Antibody swaps against a molybdopterin synthase subunit

A phenylalanine in a surface loop marks this site on the molybdopterin synthase sulfur carrier subunit from Pseudidiomarina. The binder is an antibody Fv. All structures and binding effects here are predictions from evaluating modelled interfaces, not measurements.

Target sequence: MVKVKFFAALRERLNCAELTLDCGPNETLATLRARLVDLHPSWQTELHDKDVLCAKNFSFCGWQDRVSAGDELAFFPPVTGG

Starting design: VH: EVQLVQSGAELKKPGESLKISCKASGYSFTSYFIVWVRQMPGEGLEWMGSIFPYNGLIRYSLSFEGRVTFSVDKSTTTAYLQWSSLKVSDSAIYYCARLLIDEDGVFYLDPWGQGTLVTVSS VL: DIVMTQSPSSLSASVGDRVTITCRASQSIDISLNWYQQKPGKAPKVLIYAADNLQSGIPSRFSGSGSGSHFTLTISSLQPEDFATYYCQESGKYDHSTFGQGTKVEIK

A model of the two together, with the target as the first chain:
Amino acid sequence: MVKVKFFAALRERLNCAELTLDCGPNETLATLRARLVDLHPSWQTELHDKDVLCAKNFSFCGWQDRVSAGDELAFFPPVTGG
Amino acid sequence: EVQLVQSGAELKKPGESLKISCKASGYSFTSYFIVWVRQMPGEGLEWMGSIFPYNGLIRYSLSFEGRVTFSVDKSTTTAYLQWSSLKVSDSAIYYCARLLIDEDGVFYLDPWGQGTLVTVSS
Amino acid sequence: DIVMTQSPSSLSASVGDRVTITCRASQSIDISLNWYQQKPGKAPKVLIYAADNLQSGIPSRFSGSGSGSHFTLTISSLQPEDFATYYCQESGKYDHSTFGQGTKVEIK
């Protein structure tokens, strides 16, 4: 199982602070994002179409990085200025 | 031991270019943003912007966009702050710092480099 | 833009005193507030992150509290090495942050 957290405006726009997902074989941040949008089609704009930043286990990472069972993922909205 | 070591103090004239460095060690350089912070003489701390060494993603604060350039060299784990044409108003101490995330998605800076004093005078 | 206002701007205190510094945000920032200490001629260092989490290696006399728009840093018994300037920082975003103007703590 993988824990997924959404922060800041992303949390509000998705109306979701966190969820858990089972981990697929050869899972990446990108495949996990696609699965989240499959489960929540209304999230396409916020998660896929925007420059969302991702982190794995409190380190920033890229979309091609691997995801393993027990990982905690965090997603942050693309923001500038205050 | 996680460290950020910055290049030494600079004395420059207006119109000159400058590139200062921030050498990171003791951690995975590509896993954390580097943030640049300015401190003008006798004043507080000012966020200049951030760079993500993994892919070179840069975000400048509005006050600094077009005034400075951030870059990284992954092979030497070094971040750079650069001016093409210095002004007297660029006289300040410049810090680099590593951006961490806590469990609640709050960002904080640890560690900081020791700072680079830049003095620009005619 | 979020404005961070610290109070007081400076204070004088004796060793052993309890010191309280406040930081107010112009809008709610939940718990996205950090505290840094800067000694003269030195880089800042983080004391408290996410309102109340004590950074590893920082003495337990430092504590933070608050949420929303009102936050406090407390030094329960001021020590000689605590004379410094303290900054709060709003930091809910990876690409932008605002620091308070600082609070200088001086020895009486």

Residues are numbered sequentially along each chain, not by an antibody scheme. Each mutant is compared with the baseline, the best design so far.

1. Problem: Heavy-chain Leu99, in CDR-H3, rests against target Phe60. How does Leu99Phe fare? Solution: It ranks about the same. The ring makes no lasting target contact, and heavy-chain Tyr54 loses its hydrogen bond to target Asp65, so neither original contact seems essential.

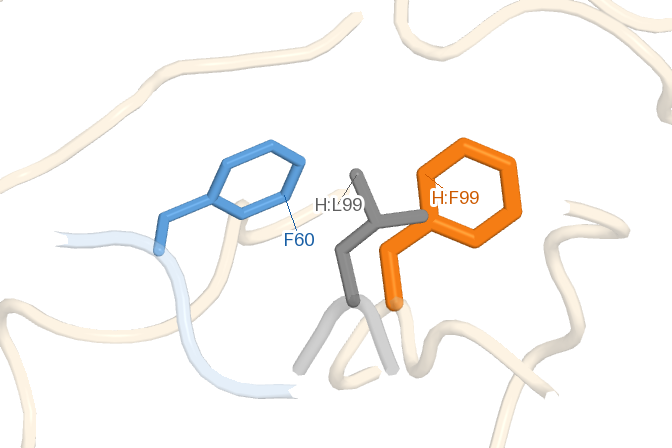
Heavy-chain Leu99Phe beside target Phe60, with the old side chain gray, the new one orange and target residues blue. Only one of the repeated predictions is pictured each time, with dashes for its possible hydrogen bonds; only those that persist from model to model count as bonds in the text.

2. Problem: Heavy-chain Gly105, in CDR-H3, grazes target Phe7 and Phe76. What does Gly105Leu do? Solution: The mutant ranks worse, and no reliable binding arrangement is predicted. The loop may need glycine's small size or backbone freedom.

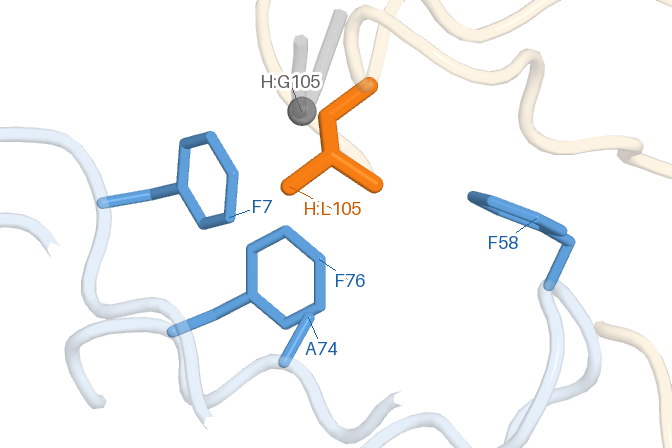
Heavy-chain Gly105Leu with target Phe7, Phe58, Ala74 and Phe76.

3. Problem: Heavy-chain Leu99Ile shifts the branch point of the side chain that meets target Phe60. Does it matter? Solution: The ranking hardly moves. Isoleucine only brushes Phe60, again suggesting that this position contributes little.

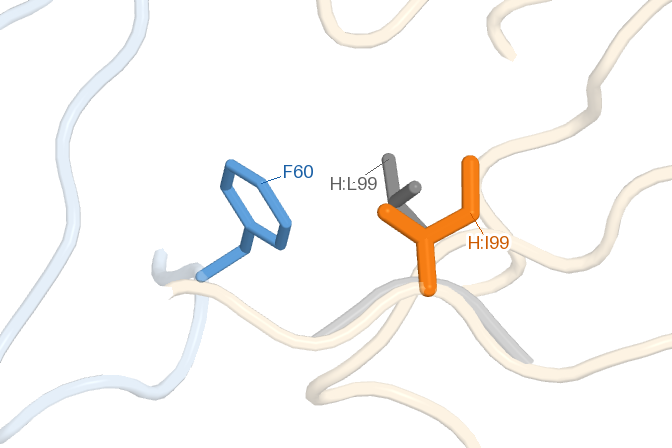
Heavy-chain Leu99Ile with target Phe60.

4. Problem: Heavy-chain Tyr54, in CDR-H2, lies against target Gly62 and hydrogen-bonds to target Asp65. What follows from Tyr54Phe? Solution: It ranks worse, and its placement on the target is uncertain. The hydroxyl probably helps, although the first mutant loses the Asp65 bond without penalty.

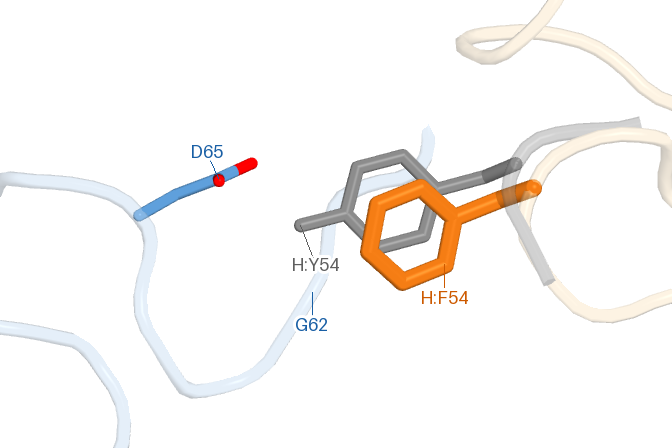
Heavy-chain Tyr54Phe with target Gly62 and Asp65.

5. Problem: Heavy-chain Phe33, in CDR-H1, contacts target Leu53 and Phe60. What is the effect of Phe33Ala? Solution: A far worse ranking results, with no dependable model of the complex. A methyl group presumably cannot bridge these two hydrophobic side chains.

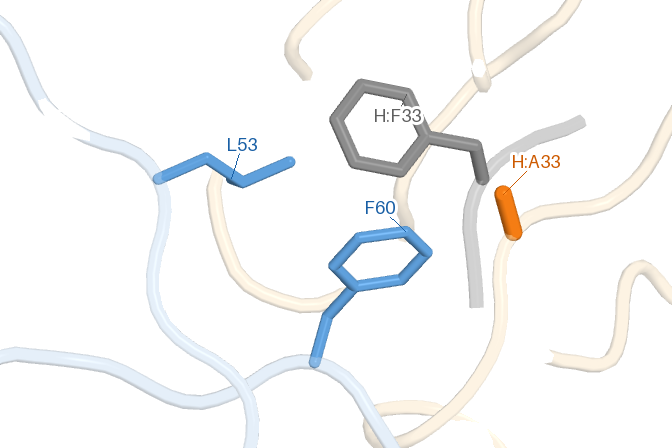
Heavy-chain Phe33Ala with target Leu53 and Phe60.

6. Problem: Light-chain Lys93, in CDR-L3, has no persistent target contact. How does Lys93Leu compare? Solution: It ranks better and becomes the baseline. Leucine settles against target Ala8 and Pro77, a nonpolar surface that likely suits it more than a flexible, charged lysine.

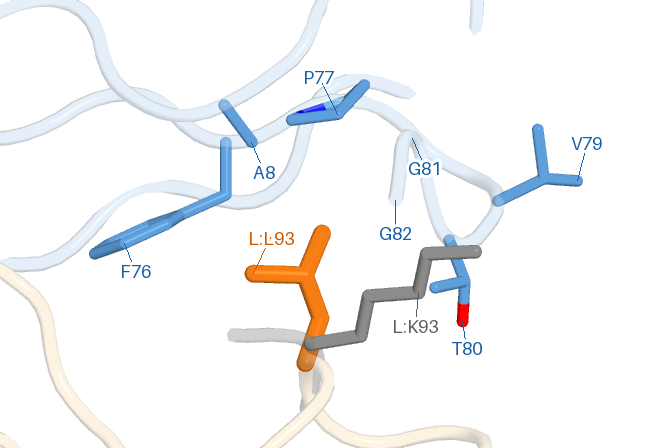
Light-chain Lys93Leu with target residues including Ala8, Pro77 and Val79.

7. Problem: Heavy-chain Tyr54Gln puts an amide in place of the phenol that meets target Gly62 and Asp65. What happens? Solution: This mutant ranks worse. Glutamine bonds to the Gly62 backbone but gives up the packing and the Asp65 bond. Taken with the phenylalanine result, this suggests that ring and hydroxyl both count.

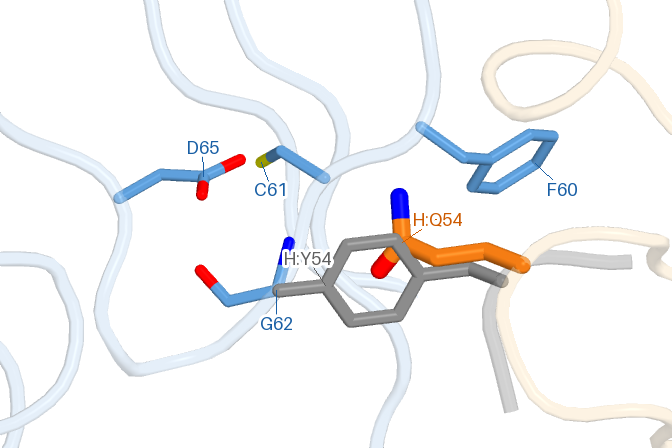
Heavy-chain Tyr54Gln with target Phe60, Cys61, Gly62 and Asp65.

8. Problem: Heavy-chain Ile101, in CDR-H3, touches target Phe60 and Phe76. Where does Ile101Phe rank? Solution: Far better, and it is carried forward. The ring keeps both contacts and adds target Ala55 and Phe58, apparently filling an aromatic pocket more completely. Light-chain Tyr94 also gains a hydrogen bond to the backbone of target Val79.

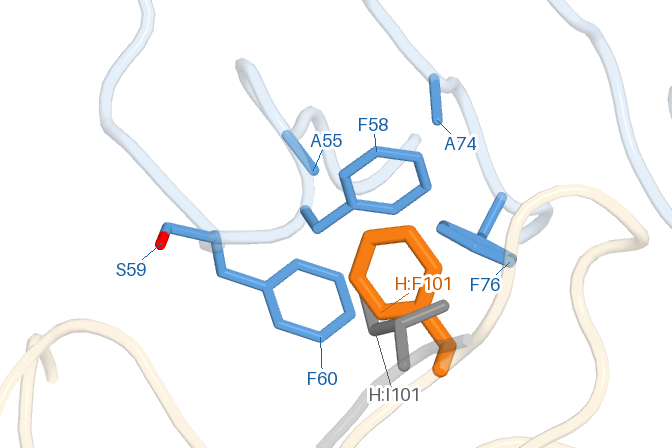
Heavy-chain Ile101Phe with target Ala55, Phe58, Phe60 and Phe76.

9. Problem: Heavy-chain Phe101 now contacts target Ala55, Phe58, Phe60 and Phe76. What does Phe101Val do? Solution: The mutant ranks far worse. Valine touches all three rings but misses Ala55, probably leaving the pocket underfilled. Light-chain Tyr94 loses its backbone bonds to target Pro77 and Val79, and heavy-chain Arg59 stops packing against Val79.

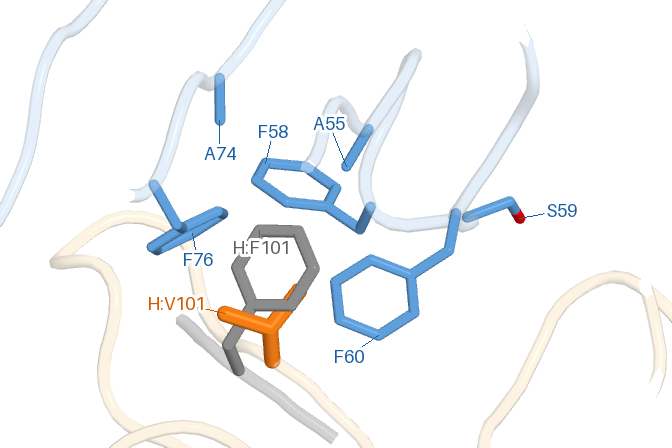
Heavy-chain Phe101Val with target Ala55, Phe58, Phe60 and Phe76.

10. Problem: Heavy-chain Phe52, in CDR-H2, sits against target Phe60. How does Phe52Tyr fare? Solution: Ranking better, it becomes the baseline. Tyrosine keeps that contact and hydrogen-bonds to the backbone of target Cys61, while heavy-chain Arg59 gains a bond to the backbone of target Val79. Either may contribute, but their shares cannot be separated.

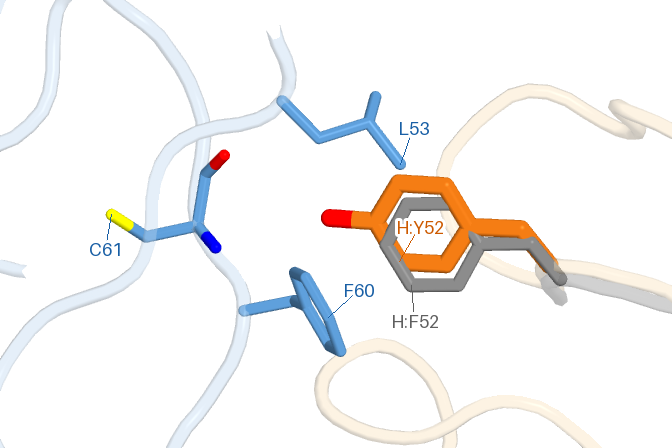
Heavy-chain Phe52Tyr with target Leu53, Phe60 and Cys61.

11. Problem: Heavy-chain Asp102, in CDR-H3, only skims target Phe58. What comes of Asp102Trp? Solution: It ranks far worse. Tryptophan makes no better contact, while heavy-chain Arg59 loses its bond to target Val79 and light-chain Asp95 loses its packing there. The bulk may disturb the loop, though the local contacts offer no explanation.

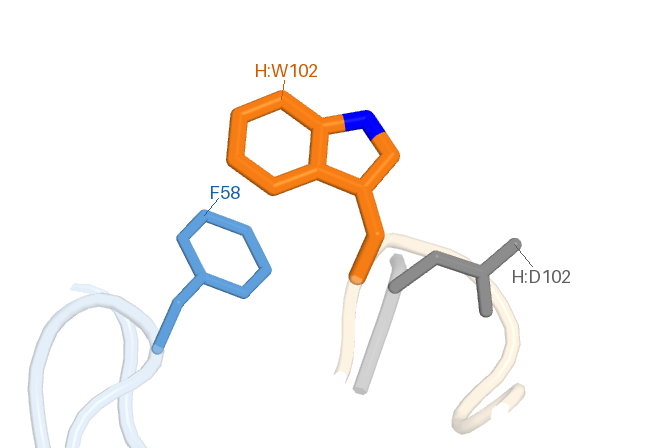
Heavy-chain Asp102Trp with target Phe58.

12. Problem: Heavy-chain Phe33 spans target Leu53 and Phe60. How does Phe33Leu compare? Solution: The ranking is far worse. Leucine reaches only Phe60, and neighboring contacts shift: heavy-chain Arg59 trades its bond to target Val79 for a salt bridge with target Asp51, and light-chain Leu93 leaves target Ala8. As with alanine, the full ring appears to be missed.

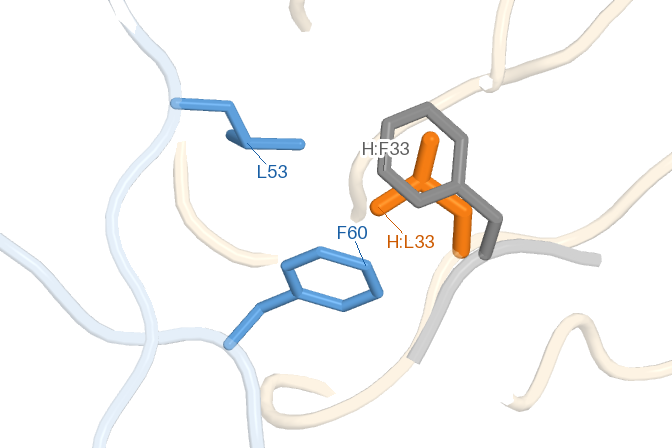
Heavy-chain Phe33Leu with target Leu53 and Phe60.

13. Problem: Light-chain Tyr94, in CDR-L3, packs against target Leu53 and Val79 and hydrogen-bonds to the target backbone at Pro77 and Val79. What does Tyr94Arg do? Solution: It ranks far worse. Arginine retains only the Val79 packing, and heavy-chain Leu57 also parts from Leu53. A flexible cation seems poorly matched to this mostly nonpolar patch.

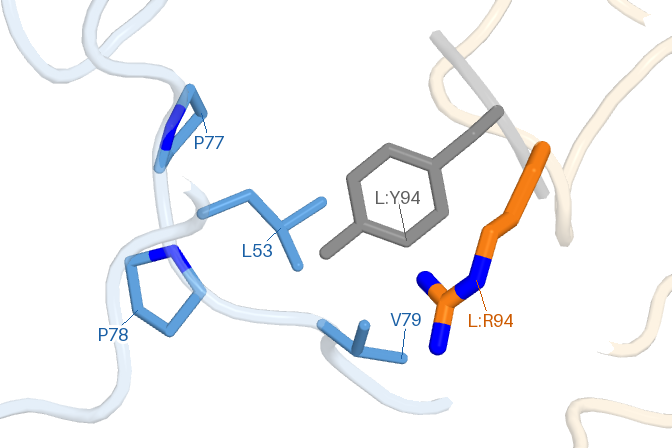
Light-chain Tyr94Arg with target Leu53, Pro77, Pro78 and Val79.

14. Problem: Light-chain Tyr94His puts a smaller ring at the position touching target Leu53, Pro77 and Val79. What results? Solution: This mutant ranks worse. Histidine keeps the packing and the Pro77 bond, which may explain why it suffers less than arginine. However, neither it nor heavy-chain Arg59 bonds to the Val79 backbone.

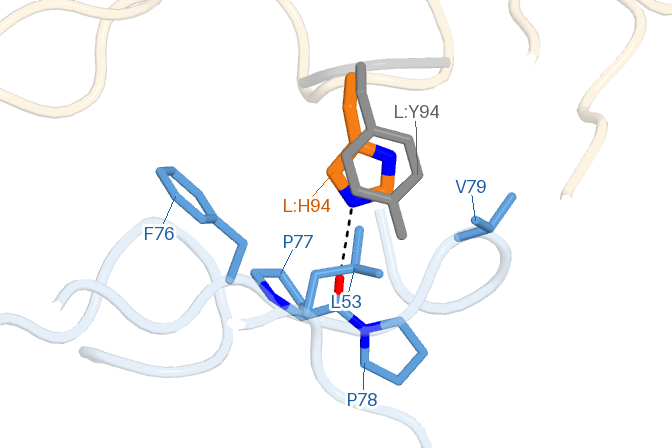
Light-chain Tyr94His with target Leu53, Pro77 and Val79.

15. Problem: Heavy-chain Tyr52 contacts target Phe60 and bonds to the backbone of target Cys61. How does Tyr52Ile fare? Solution: The two rank about equally, and tyrosine stays. Isoleucine keeps the Phe60 contact without the hydrogen bond, and heavy-chain Ser31 gains packing against target Ser59. Neither a ring nor the Cys61 bond therefore seems indispensable.

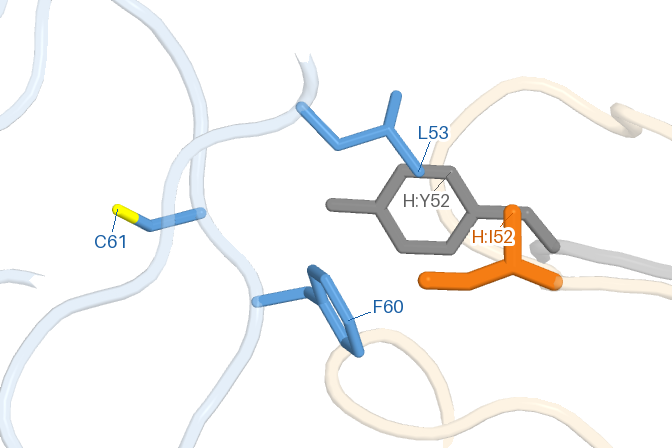
Heavy-chain Tyr52Ile with target Leu53, Phe60 and Cys61.

16. Problem: Heavy-chain Tyr52Thr places a short, hydroxyl-bearing side chain at the position meeting target Phe60 and Cys61. What happens? Solution: It ranks far worse. Threonine holds no stable contact, and links to target Ala8, Leu53 and Val79 are lost elsewhere. The position probably needs enough nonpolar bulk to reach Phe60.

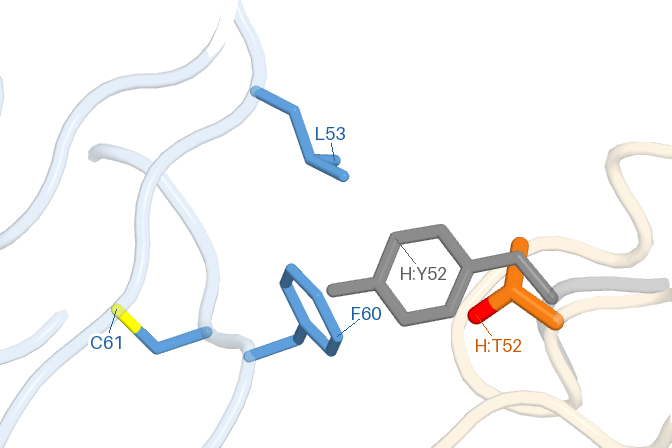
Heavy-chain Tyr52Thr with target Leu53, Phe60 and Cys61.

17. Problem: Heavy-chain Tyr32, in CDR-H1, touches and hydrogen-bonds to target Ser59. Does Tyr32Asn change the ranking? Solution: It stays about level, and the swap is not kept. Asparagine makes no consistent target contact, so the Ser59 interaction appears to add little.

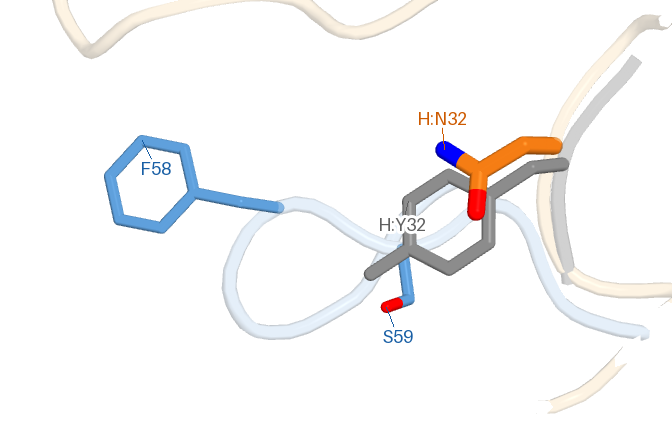
Heavy-chain Tyr32Asn with target Phe58 and Ser59.

18. Problem: Heavy-chain Ser31, in CDR-H1, shares a backbone-to-backbone hydrogen bond with target Phe60. Where does Ser31Ile rank? Solution: Far worse than the baseline. The bond survives and isoleucine adds packing against target Ser59, but heavy-chain Arg59 loses its bond to target Val79. These contacts do not clearly account for so large a drop.

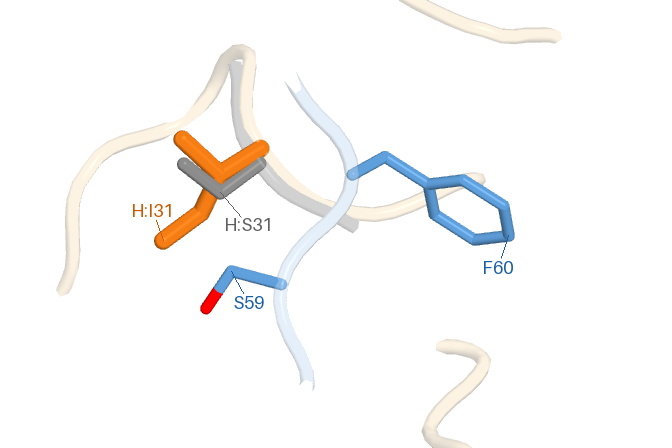
Heavy-chain Ser31Ile with target Ser59 and Phe60.

The best design combines heavy-chain Phe52Tyr/Ile101Phe with light-chain Lys93Leu. It ranks far better than the start, and its interface is predicted with confidence.

Final design: VH: EVQLVQSGAELKKPGESLKISCKASGYSFTSYFIVWVRQMPGEGLEWMGSIYPYNGLIRYSLSFEGRVTFSVDKSTTTAYLQWSSLKVSDSAIYYCARLLFDEDGVFYLDPWGQGTLVTVSS VL: DIVMTQSPSSLSASVGDRVTITCRASQSIDISLNWYQQKPGKAPKVLIYAADNLQSGIPSRFSGSGSGSHFTLTISSLQPEDFATYYCQESGLYDHSTFGQGTKVEIK

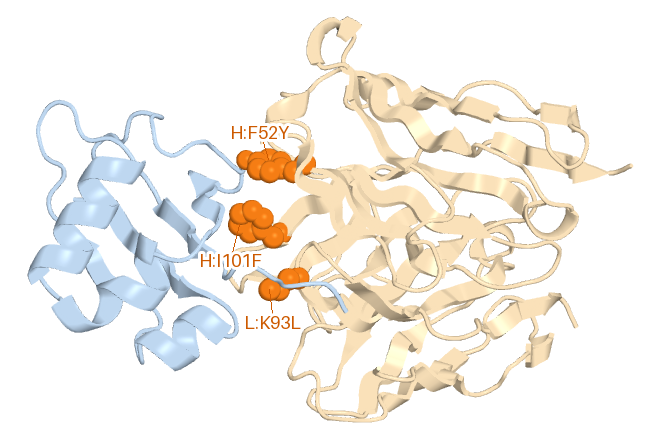
The final complex, with the target pale blue, the binder pale orange and side chains that differ from the start as orange spheres.

The predictions favor a binder that covers the target's hydrophobic surface with well-fitted side chains. Heavy-chain 101 does best as phenylalanine, among target Ala55, Phe58, Phe60 and Phe76. Heavy-chain 33 also calls for phenylalanine, bridging target Leu53 and Phe60, while heavy-chain 52 accepts tyrosine or isoleucine against Phe60. Tyrosine is preferred at heavy-chain 54, beside target Gly62.

Near target Ala8, Pro77 and Val79, the models favor leucine at light-chain 93 and tyrosine at light-chain 94, where it combines packing with hydrogen bonds to the target backbone. Heavy-chain 32 and 99 tolerate the swaps tried.

The changes to avoid, by these predictions, are smaller side chains at heavy-chain 33 or 101, threonine at heavy-chain 52, arginine or histidine at light-chain 94, and bulky hydrophobic replacements for heavy-chain Ser31, Asp102 or Gly105.